Interviewer: A tryptophan on one of the target's helices lies against several light-chain residues of the starting antibody Fv. The target is a bacterial DUF6922 domain-containing protein: MGNSEDKLKLNKQKVFRINWNFTEKVSIPGSFKDYLWEYKDFAPLEILIKRVLQYGNFEEIKEIFELYPDETFQIALKYPDIRRGVKFWIKKWKGSTI

The Fv starts as: VH: EVQLVESGGGLVQPGGSLRLSCAASGFTLSDYWMHWVRQAPGKGLEWVASILSKISKIYYADSVKGRFTISADTSKNTAYLQMNSLRAEDTAVYYCARDLGKGFDIIFAYWGQGTLVTVSS VL: DIQMTQSPSSLSASVGDRVTITCRASQSIYIDLAWYQQKPGKAPKLLIYSADELESGVPSRFSGSRSGTDFTLTISSLQPEDFATYYCQQELNYPVTFGQGTKVEIK

The predicted pose of the binder on its target:
């Protein structure tokens, strides 16, 4: 891989082929509606969490983890295009919930 | 190739206005956080404002809130900084910058060469 | 707000020296720290992100490390092109904040 942009392009290709595990539709919290631009009031849980981990600030990432701790943990580890820092925070928080 | 080119700097009196432009090429501007960072002569870096135009999400430094407006025109692939009520302490080179990747990372991977704003009587 | 305290403010070094610059965050930011190099009259250039990840095209003599809230940029063998000002910047949250800079000068 030649540079950071090439790594990100490759990670997008990997994300395209990943199957969803959390297809149930849930209500989109108001603070996250802007991240789910193709949806109105409900979105599949998979994309809700993925979008918040990708586009959300630190407080928003903590919020989605608190709402869906097990699902957020699984999604954070599953997708290669989630930043290393975000994965680290999620692992740290997950280790403190049991 | 990612390129950012700032323009619109110049000399202005206190209380005046300027609009800076950041023309982007090599990427779709609306997909990335875009930032303005300034540097007063002989001083360090100071973040000014940020926008993700895809979702119209915006942040401002406290020092510029109410005076500066960040915006984007996706049809021109260009970000803007409208600066009103300018003060001597706003004198700086203004850089635009882009995040490393799509989404929230606050890692300024690409920078323009800057445009000088001088606020002086 | 997260404050970044950089030290030293300046240093003098010779080509071939090992140079160490430190940056301390006022609260935990984990690995969310970037380092930039800036030469006079030029824009800053990203060197390292996420504490220790080297940006593409940056020479391997540059490295970053973390211990708690203390972060270190190391240049293992200083080269003539490395005389510049270096800035740290936290990547965690808004408002975005930078260290005040470290000027590396020729001895």
């Amino acid at each position: 891989m030649g540079n950071s942009e090439d790594k990100l392009k490759l990670n997008k290709q990997k994300v395209f082929r990943i199957n969803w595990n959390f297809t149930e539709k849930v209500s989109i919290p108001g603070s996250f509606k802007d991240y789910l631009w193709e949806y109105k009031d409900f979105a599949p849980l998979e994309i809700l969490i993925k979008r918040v981990l990708q586009y959300g600030n630190f407080e928003e990432i903590k919020e989605i983890f608190e709402l869906y701790p097990d699902e957020t943990f699984q999604i954070a580890l599953k997708y290669p295009d989630i930043r290393r820092g975000v994965k680290f925070w999620i692992k740290k928080w997950k280790g403190s919930t049991i | 190739e990612v390129q950012l080119v700032e323009s619109g700097g110049g000399l202005v009196q206190p209380g005046g206005s300027l609009r800076l432009s950041c023309a982007a090429s090599g990427f779709t501007l609306s997909d990335y956080w875009m930032h303005w960072v300034r540097q007063a002569p002989g001083k360090g870096l100071e973040w000014v404002a940020s926008i993700l135009s895809k979702i119209s999400k915006i942040y401002y430094a406290d020092s510029v809130k109410g005076r500066f407006t960040i915006s984007a025109d996706t049809s021109k692939n260009t970000a803007y900084l409208q600066m009103n009520s300018l003060r001597a302490e706003d004198t700086a080179v203004y850089y635009c910058a882009r995040d490393l990747g799509k989404g929230f990372d606050i890692i300024f991977a690409y920078w323009g060469q800057g445009t000088l704003v001088t606020v002086s009587s | 707000d997260i404050q970044m305290t950089q030290s030293p403010s300046s240093l003098s070094a010779s080509v071939g020296d090992r140079v160490t610059i430190t940056c301390r965050a006022s609260q935990s930011i984990y690995i969310d720290l970037a380092w930039y190099q800036q030469k006079p009259g030029k824009a800053p250039k990203l060197l390292i992100y996420s504490a220790d990840e080297l940006e593409s095209g940056v020479p391997s003599r540059f490295s970053g490390s973390r211990s708690g809230t203390d972060f270190t940029l190391t240049i293992s063998s200083l080269q003539p092109e490395d005389f510049a000002t270096y800035y740290c910047q936290q990547e965690l949250n808004y408002p975005v904040t930078f260290g005040q800079g470290t000027k590396v000068e020729i001895k």

Designer: That is W89, numbering sequentially along each chain. Residues labelled heavy or light are the antibody's, and the rest are the target's. Every structure is modelled, and every verdict on binding comes from calculation rather than measurement.

Interviewer: What happens with light Y30→R, E53→D, S56→G and N93→V?

Designer: Predicted affinity falls sharply. Light Y30 originally covers F88 and W89, light E53 pairs with K7 and R84, and light S56 and N93 hydrogen-bond to G2 and E59. The mutant cannot be placed reliably, so the culprit is unclear.

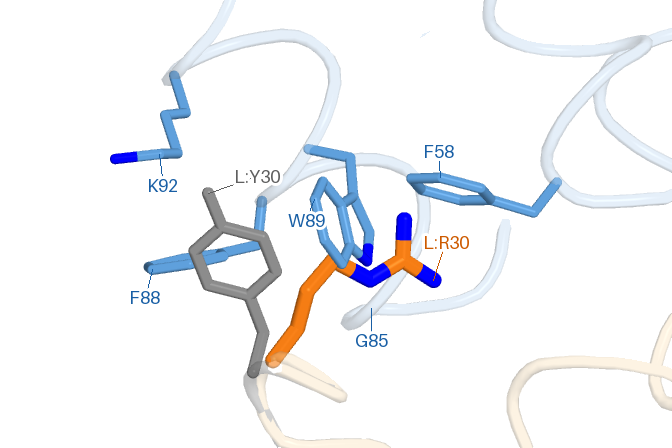
Light Y30→R, overlaid on the earlier pose near F88 and W89, with the old side chain gray, the new orange and target residues blue. Here and below, any dashes link polar atoms that lie close in one sampled model; a bond that most other predictions lack is treated as absent in the text.

Interviewer: And heavy Y59→A, G103→R and F104→I with light S50→D?

Designer: The calculation strongly disfavors them, leaving the pose uncertain. Heavy Y59's hydrogen bond to N57 and heavy F104's fit against Y55, G56 and N57 both involve rings this mutant removes.

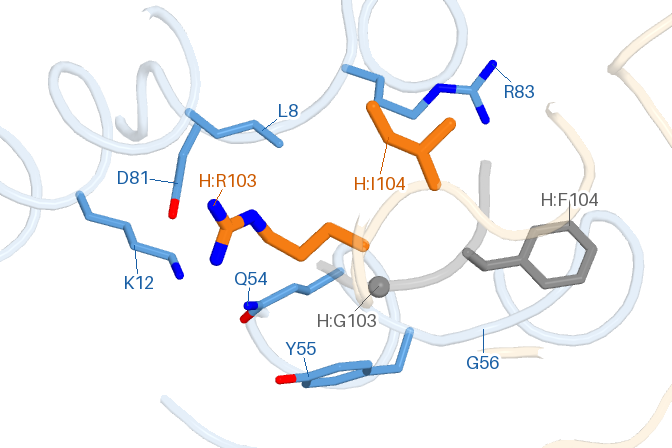
Heavy F104→I and G103→R near Q54, Y55 and R83.

Interviewer: Heavy Y59→K with light Y49→P?

Designer: This mutant is predicted to bind far more weakly, with no dependable pose. Light Y49 only grazes S4 and K7, but proline may distort its framework strand, and heavy Y59's bond to N57 is again at risk.

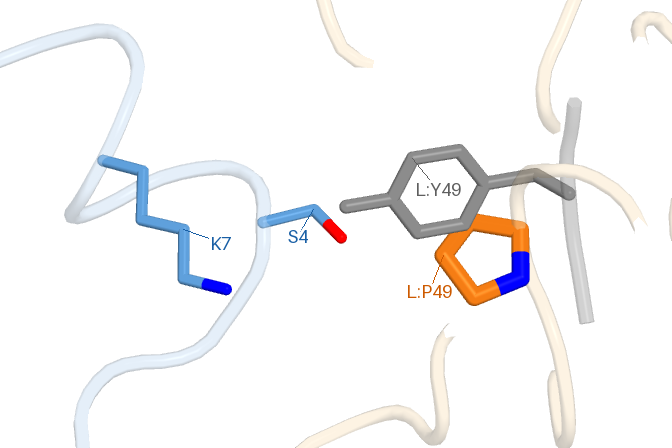
Light Y49→P near S4 and K7.

Interviewer: What about heavy S53→T, I55→V and D105→S with light E53→D?

Designer: The predicted effect is negative. Heavy V55 no longer reaches W37, heavy S105 hardly meets R83, and light D53 keeps the salt bridge to R84 but loses K7. Shorter side chains may cost reach here. Heavy position 53 stays out of steady contact.

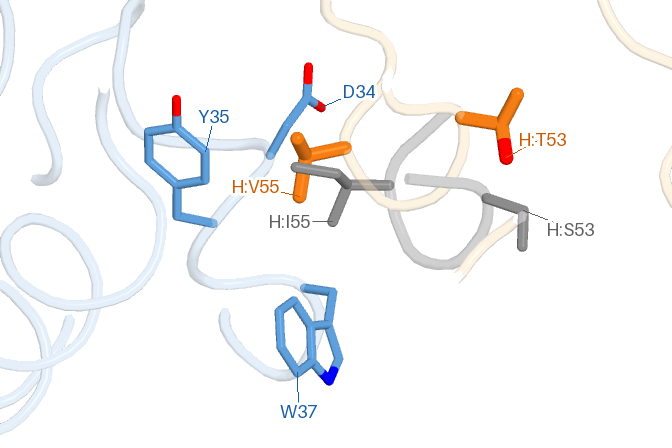
Heavy I55→V and S53→T with D34, Y35 and W37.

Interviewer: Light I31→W alone?

Designer: Predicted affinity drops steeply, and no trustworthy pose emerges. The isoleucine rests against R84 and G85, where tryptophan is probably too bulky.

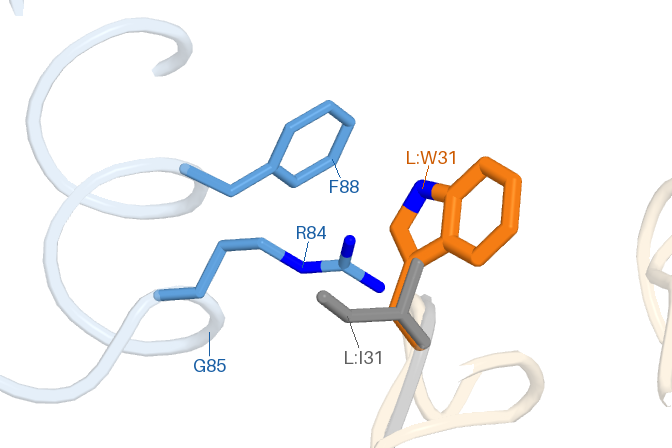
Light I31→W, overlaid on the earlier pose beside R84, G85 and F88.

Interviewer: And heavy Y32→N?

Designer: It is heavily disfavored by the calculation. The hydrogen bond to E5 disappears, as does heavy R98's salt bridge there. The antibody shifts, bringing heavy F104 against F58, I61 and V86, so the cost may reflect that wider rearrangement.

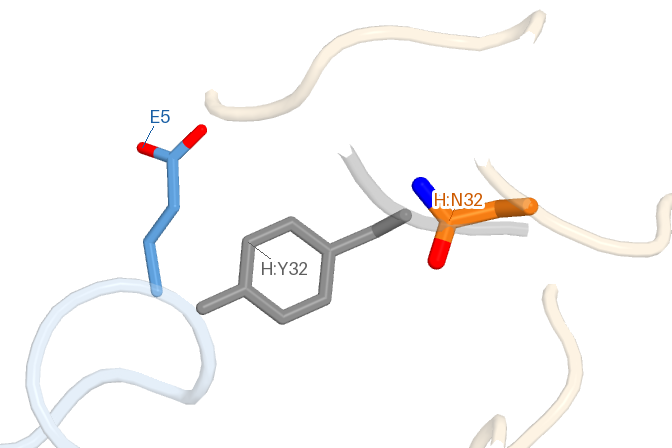
Heavy Y32→N beside E5.

Interviewer: How do heavy Y59→W and D105→W fare?

Designer: The pair is predicted to bind more weakly. Heavy W59 touches N57 without tyrosine's hydrogen bond, and heavy W105 trades R83 for G56 and N57. Heavy F104 loses Y55 and its backbone bond to Q54, which suggests crowding.

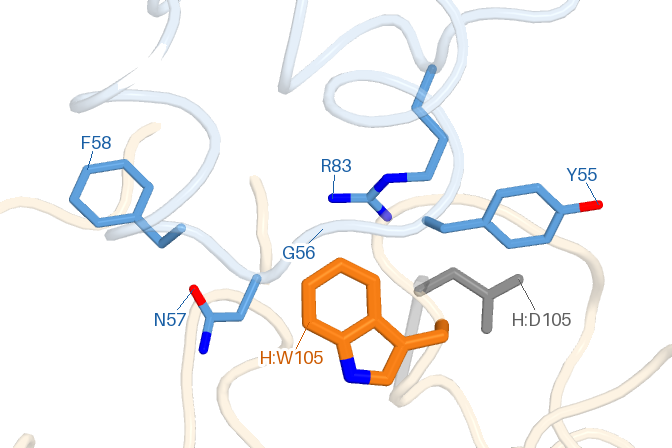
Heavy D105→W near G56, N57 and R83.

Interviewer: Heavy Y110→F with light I29→T, Y30→F and D32→K?

Designer: The predicted effect is strongly negative, and the pose unresolved. Light D32 pairs with R83 and hydrogen-bonds to W89, so lysine plausibly brings repulsion. The milder changes cannot be judged separately.

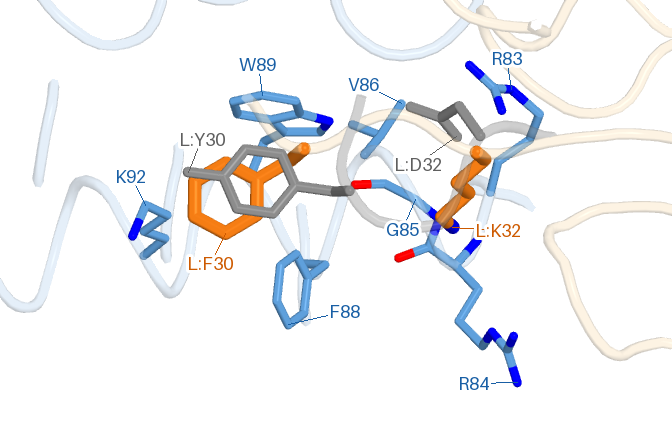
Light Y30→F and D32→K, overlaid on the earlier pose near R83, F88 and W89.

Interviewer: Light I31→V, S56→A, L92→K and N93→K?

Designer: Predicted affinity falls a long way, again without a settled pose. Light L92 lies against F58 and W89, a greasy patch that probably suits a charged lysine poorly, though any of the mutations could contribute.

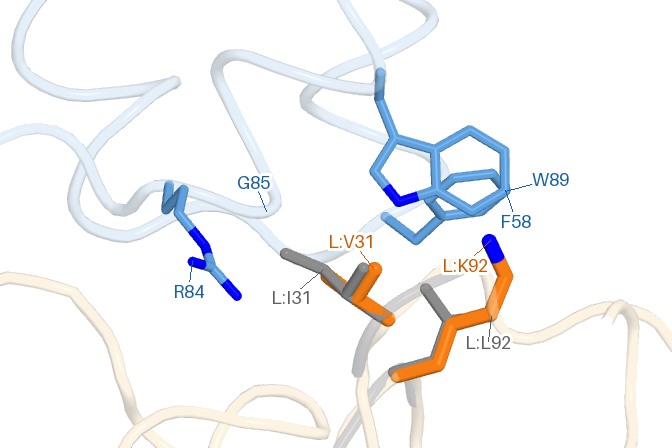
Light I31→V and L92→K, overlaid on the earlier pose near F58, R84 and W89.

Interviewer: Heavy D105→E with light E53→W?

Designer: The calculation disfavors them by a wide margin and gives no firm placement. Heavy D105's contact with R83 might survive lengthening, but tryptophan cannot reproduce light E53's salt bridges to K7 and R84.

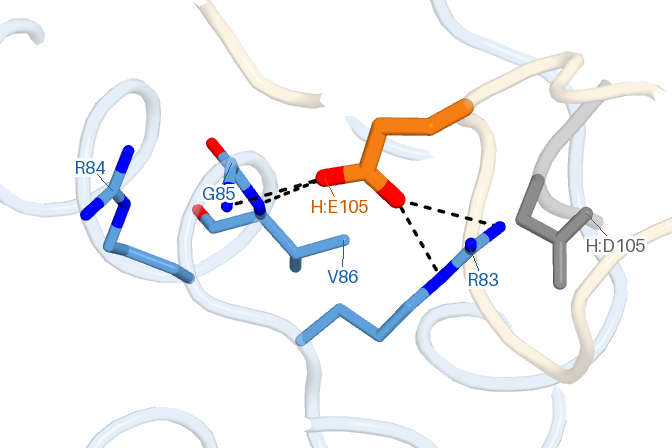
Heavy D105→E near R83 and R84.

Interviewer: What about light I31→L and Y49→Q?

Designer: This mutant is predicted to bind more tightly and replaces the start as the best design so far. Light L31 keeps R84 and trades G85 for F88, light Q49 makes no lasting contact, and heavy I55 gains Y55. Better hydrophobic packing may be responsible. Heavy Y32 and R98 both let go of E5, so those bonds appear dispensable.

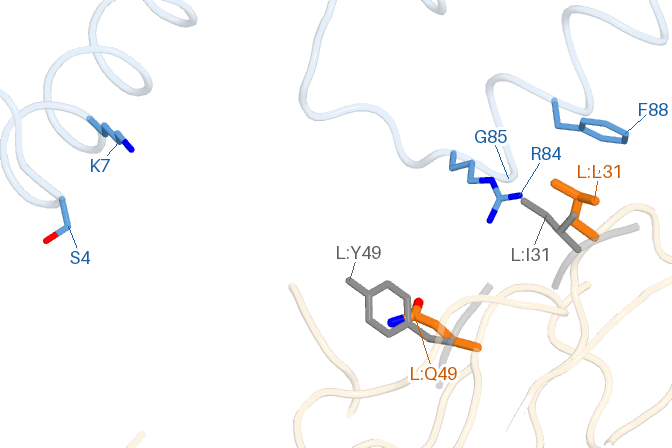
Light I31→L and Y49→Q with S4, K7, R84 and F88.

Interviewer: From there, heavy G103→F, F104→G and I106→A with light N93→D?

Designer: Predicted affinity plunges. Heavy F103 takes up contacts with Q54 and Y55, but heavy G104 loses nearly everything its ring and backbone held, and the pose moves. Light D93 also replaces a hydrogen bond to E59 with a likely charge repulsion.

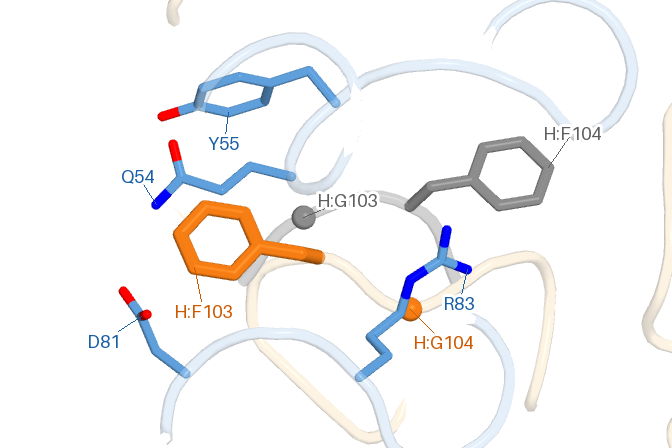
Heavy F104→G and G103→F near Q54, Y55 and R83, with the old binder overlaid on the new pose.

Interviewer: Light L92→F by itself?

Designer: Predicted affinity rises, making this the best design so far. Phenylalanine meets the same F58 and W89, and its ring probably fits those aromatics better. Light Y30 gives up some contacts and gains G85.

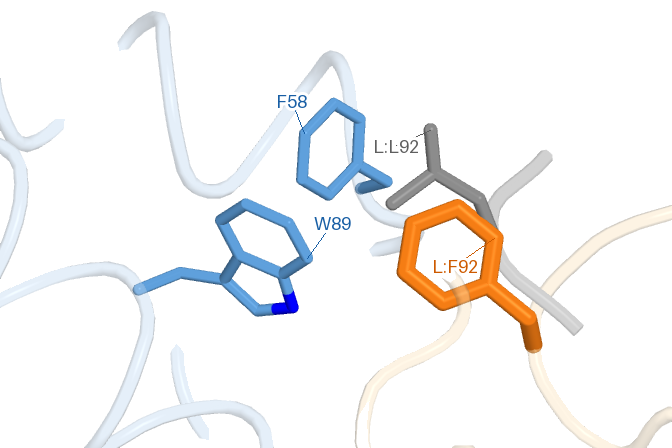
Light L92→F with F58 and W89.

Interviewer: Heavy I55→F, L100→I, K102→H and F104→L?

Designer: Much weaker binding is predicted, with no credible pose. Heavy L100 and K102 scarcely reach the target by now, so suspicion falls on extra bulk at heavy 55, beside Y35 and W37, or the lost ring at heavy 104.

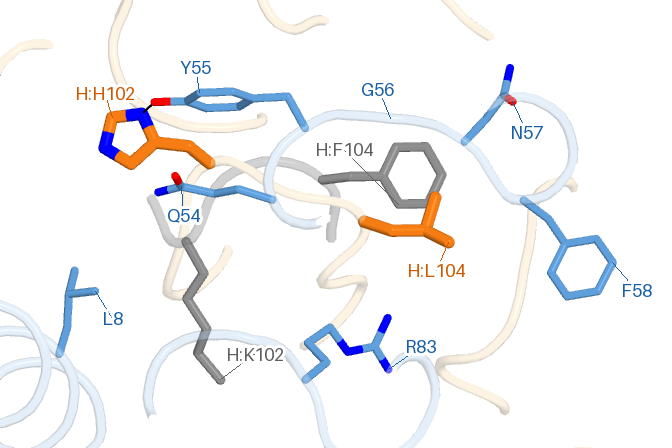
Heavy F104→L and K102→H near Q54, Y55 and R83.

Interviewer: Heavy L52→W with light D52→E, E55→D and S56→R?

Designer: They are disfavored by the calculation. Heavy W52 adds Y35 and W37 to its contact with Y55, but heavy I55 loses W37 and Y55, so the tryptophan may simply displace a neighbor. Light E52 retains the salt bridge to R84, and the other two stay clear of the target.

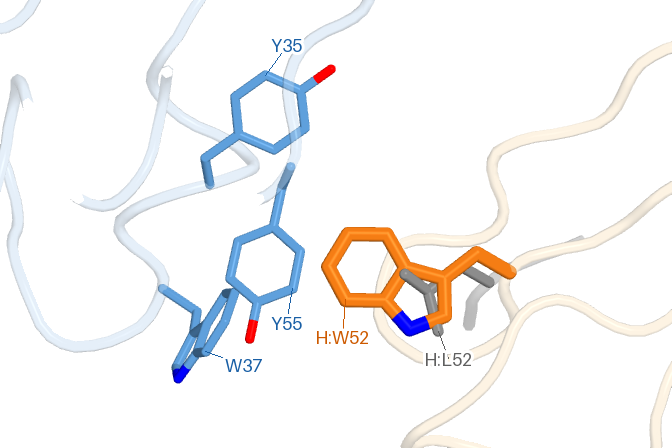
Heavy L52→W with Y35, W37 and Y55.

Interviewer: Heavy I55→V, K57→R and D105→S with light L31→I?

Designer: The predicted effect is positive, and this becomes the best design so far. Heavy R57 keeps lysine's salt bridge to E60, adds one to D34, and hydrogen-bonds to Y35 and the S31 backbone. Heavy V55 retains Y35, W37 and Y55, heavy S105 makes no steady contact, and the restored light I31 settles against R84. That valine and serine also appear in an earlier disfavored mutant, so arginine's branching polar tip is the likeliest contributor, though it is never tested alone.

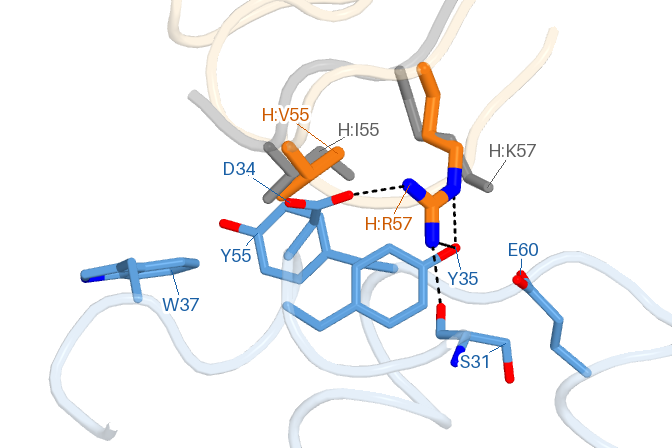
Heavy I55→V and K57→R with S31, D34, Y35, W37 and E60.

Interviewer: Heavy S56→R and F104→Y with light S50→R and F92→V?

Designer: Predicted affinity falls markedly. Heavy R56 gains a salt bridge to D34, but light R50 brings positive charge near R83 and R84, light V92 loses W89, and heavy Y104 leaves Q54 and Y55 for I61, G85 and V86. Together these probably outweigh the gain.

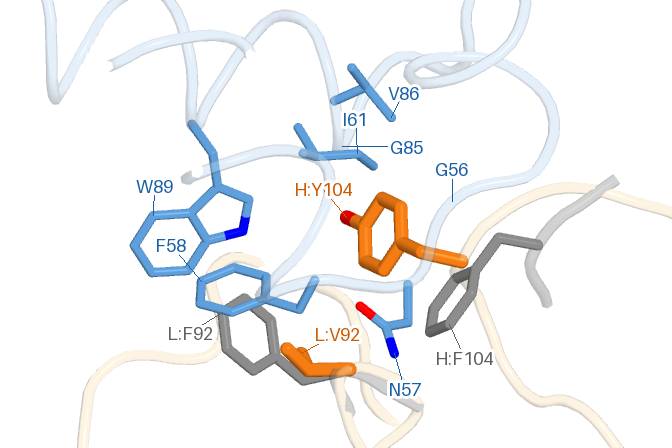
Heavy F104→Y and light F92→V near N57, F58, V86 and W89, with the old binder overlaid on the new pose.

Interviewer: Which design comes out best overall?

Designer: The one carrying heavy I55→V, K57→R and D105→S with light Y49→Q and L92→F. It is predicted to bind far more tightly than the start, with a confidently modelled interface: VH: EVQLVESGGGLVQPGGSLRLSCAASGFTLSDYWMHWVRQAPGKGLEWVASILSKVSRIYYADSVKGRFTISADTSKNTAYLQMNSLRAEDTAVYYCARDLGKGFSIIFAYWGQGTLVTVSS VL: DIQMTQSPSSLSASVGDRVTITCRASQSIYIDLAWYQQKPGKAPKLLIQSADELESGVPSRFSGSRSGTDFTLTISSLQPEDFATYYCQQEFNYPVTFGQGTKVEIK

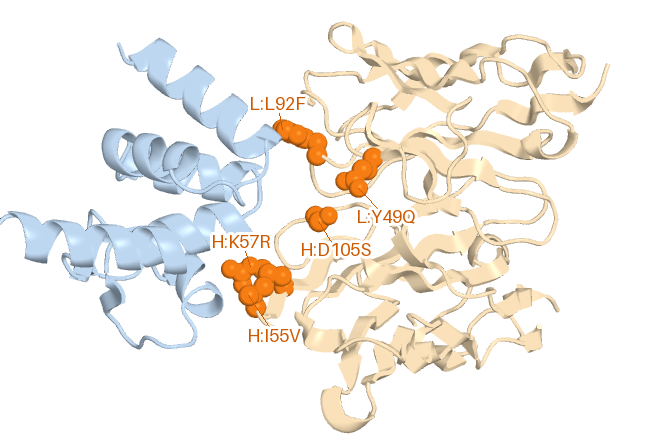
The final complex, with the target pale blue, the binder pale orange and side chains that differ from the start as orange spheres.

Interviewer: What does this target want from a binder?

Designer: The predictions favor aromatics at light 30 and 92, covering F58, F88 and W89, and a medium-sized aliphatic at light 31. They favor phenylalanine at heavy 104, against Y55 to N57 with backbone bonds to Q54 and R83, although it is only ever changed alongside other residues. Modest hydrophobics at heavy 52 and 55 suit the patch of Y35, W37 and Y55.

Around these, the favored design sets heavy R57 against D34 and E60, light E53 against R84, and hydrogen bonds from heavy Y59 to N57 and light N93 to E59. The calculations argue against tryptophan at light 31 and asparagine at heavy 32. Less directly, they discourage oversized heavy-loop side chains, positive charge near R83 and R84, and negative charge beside E59.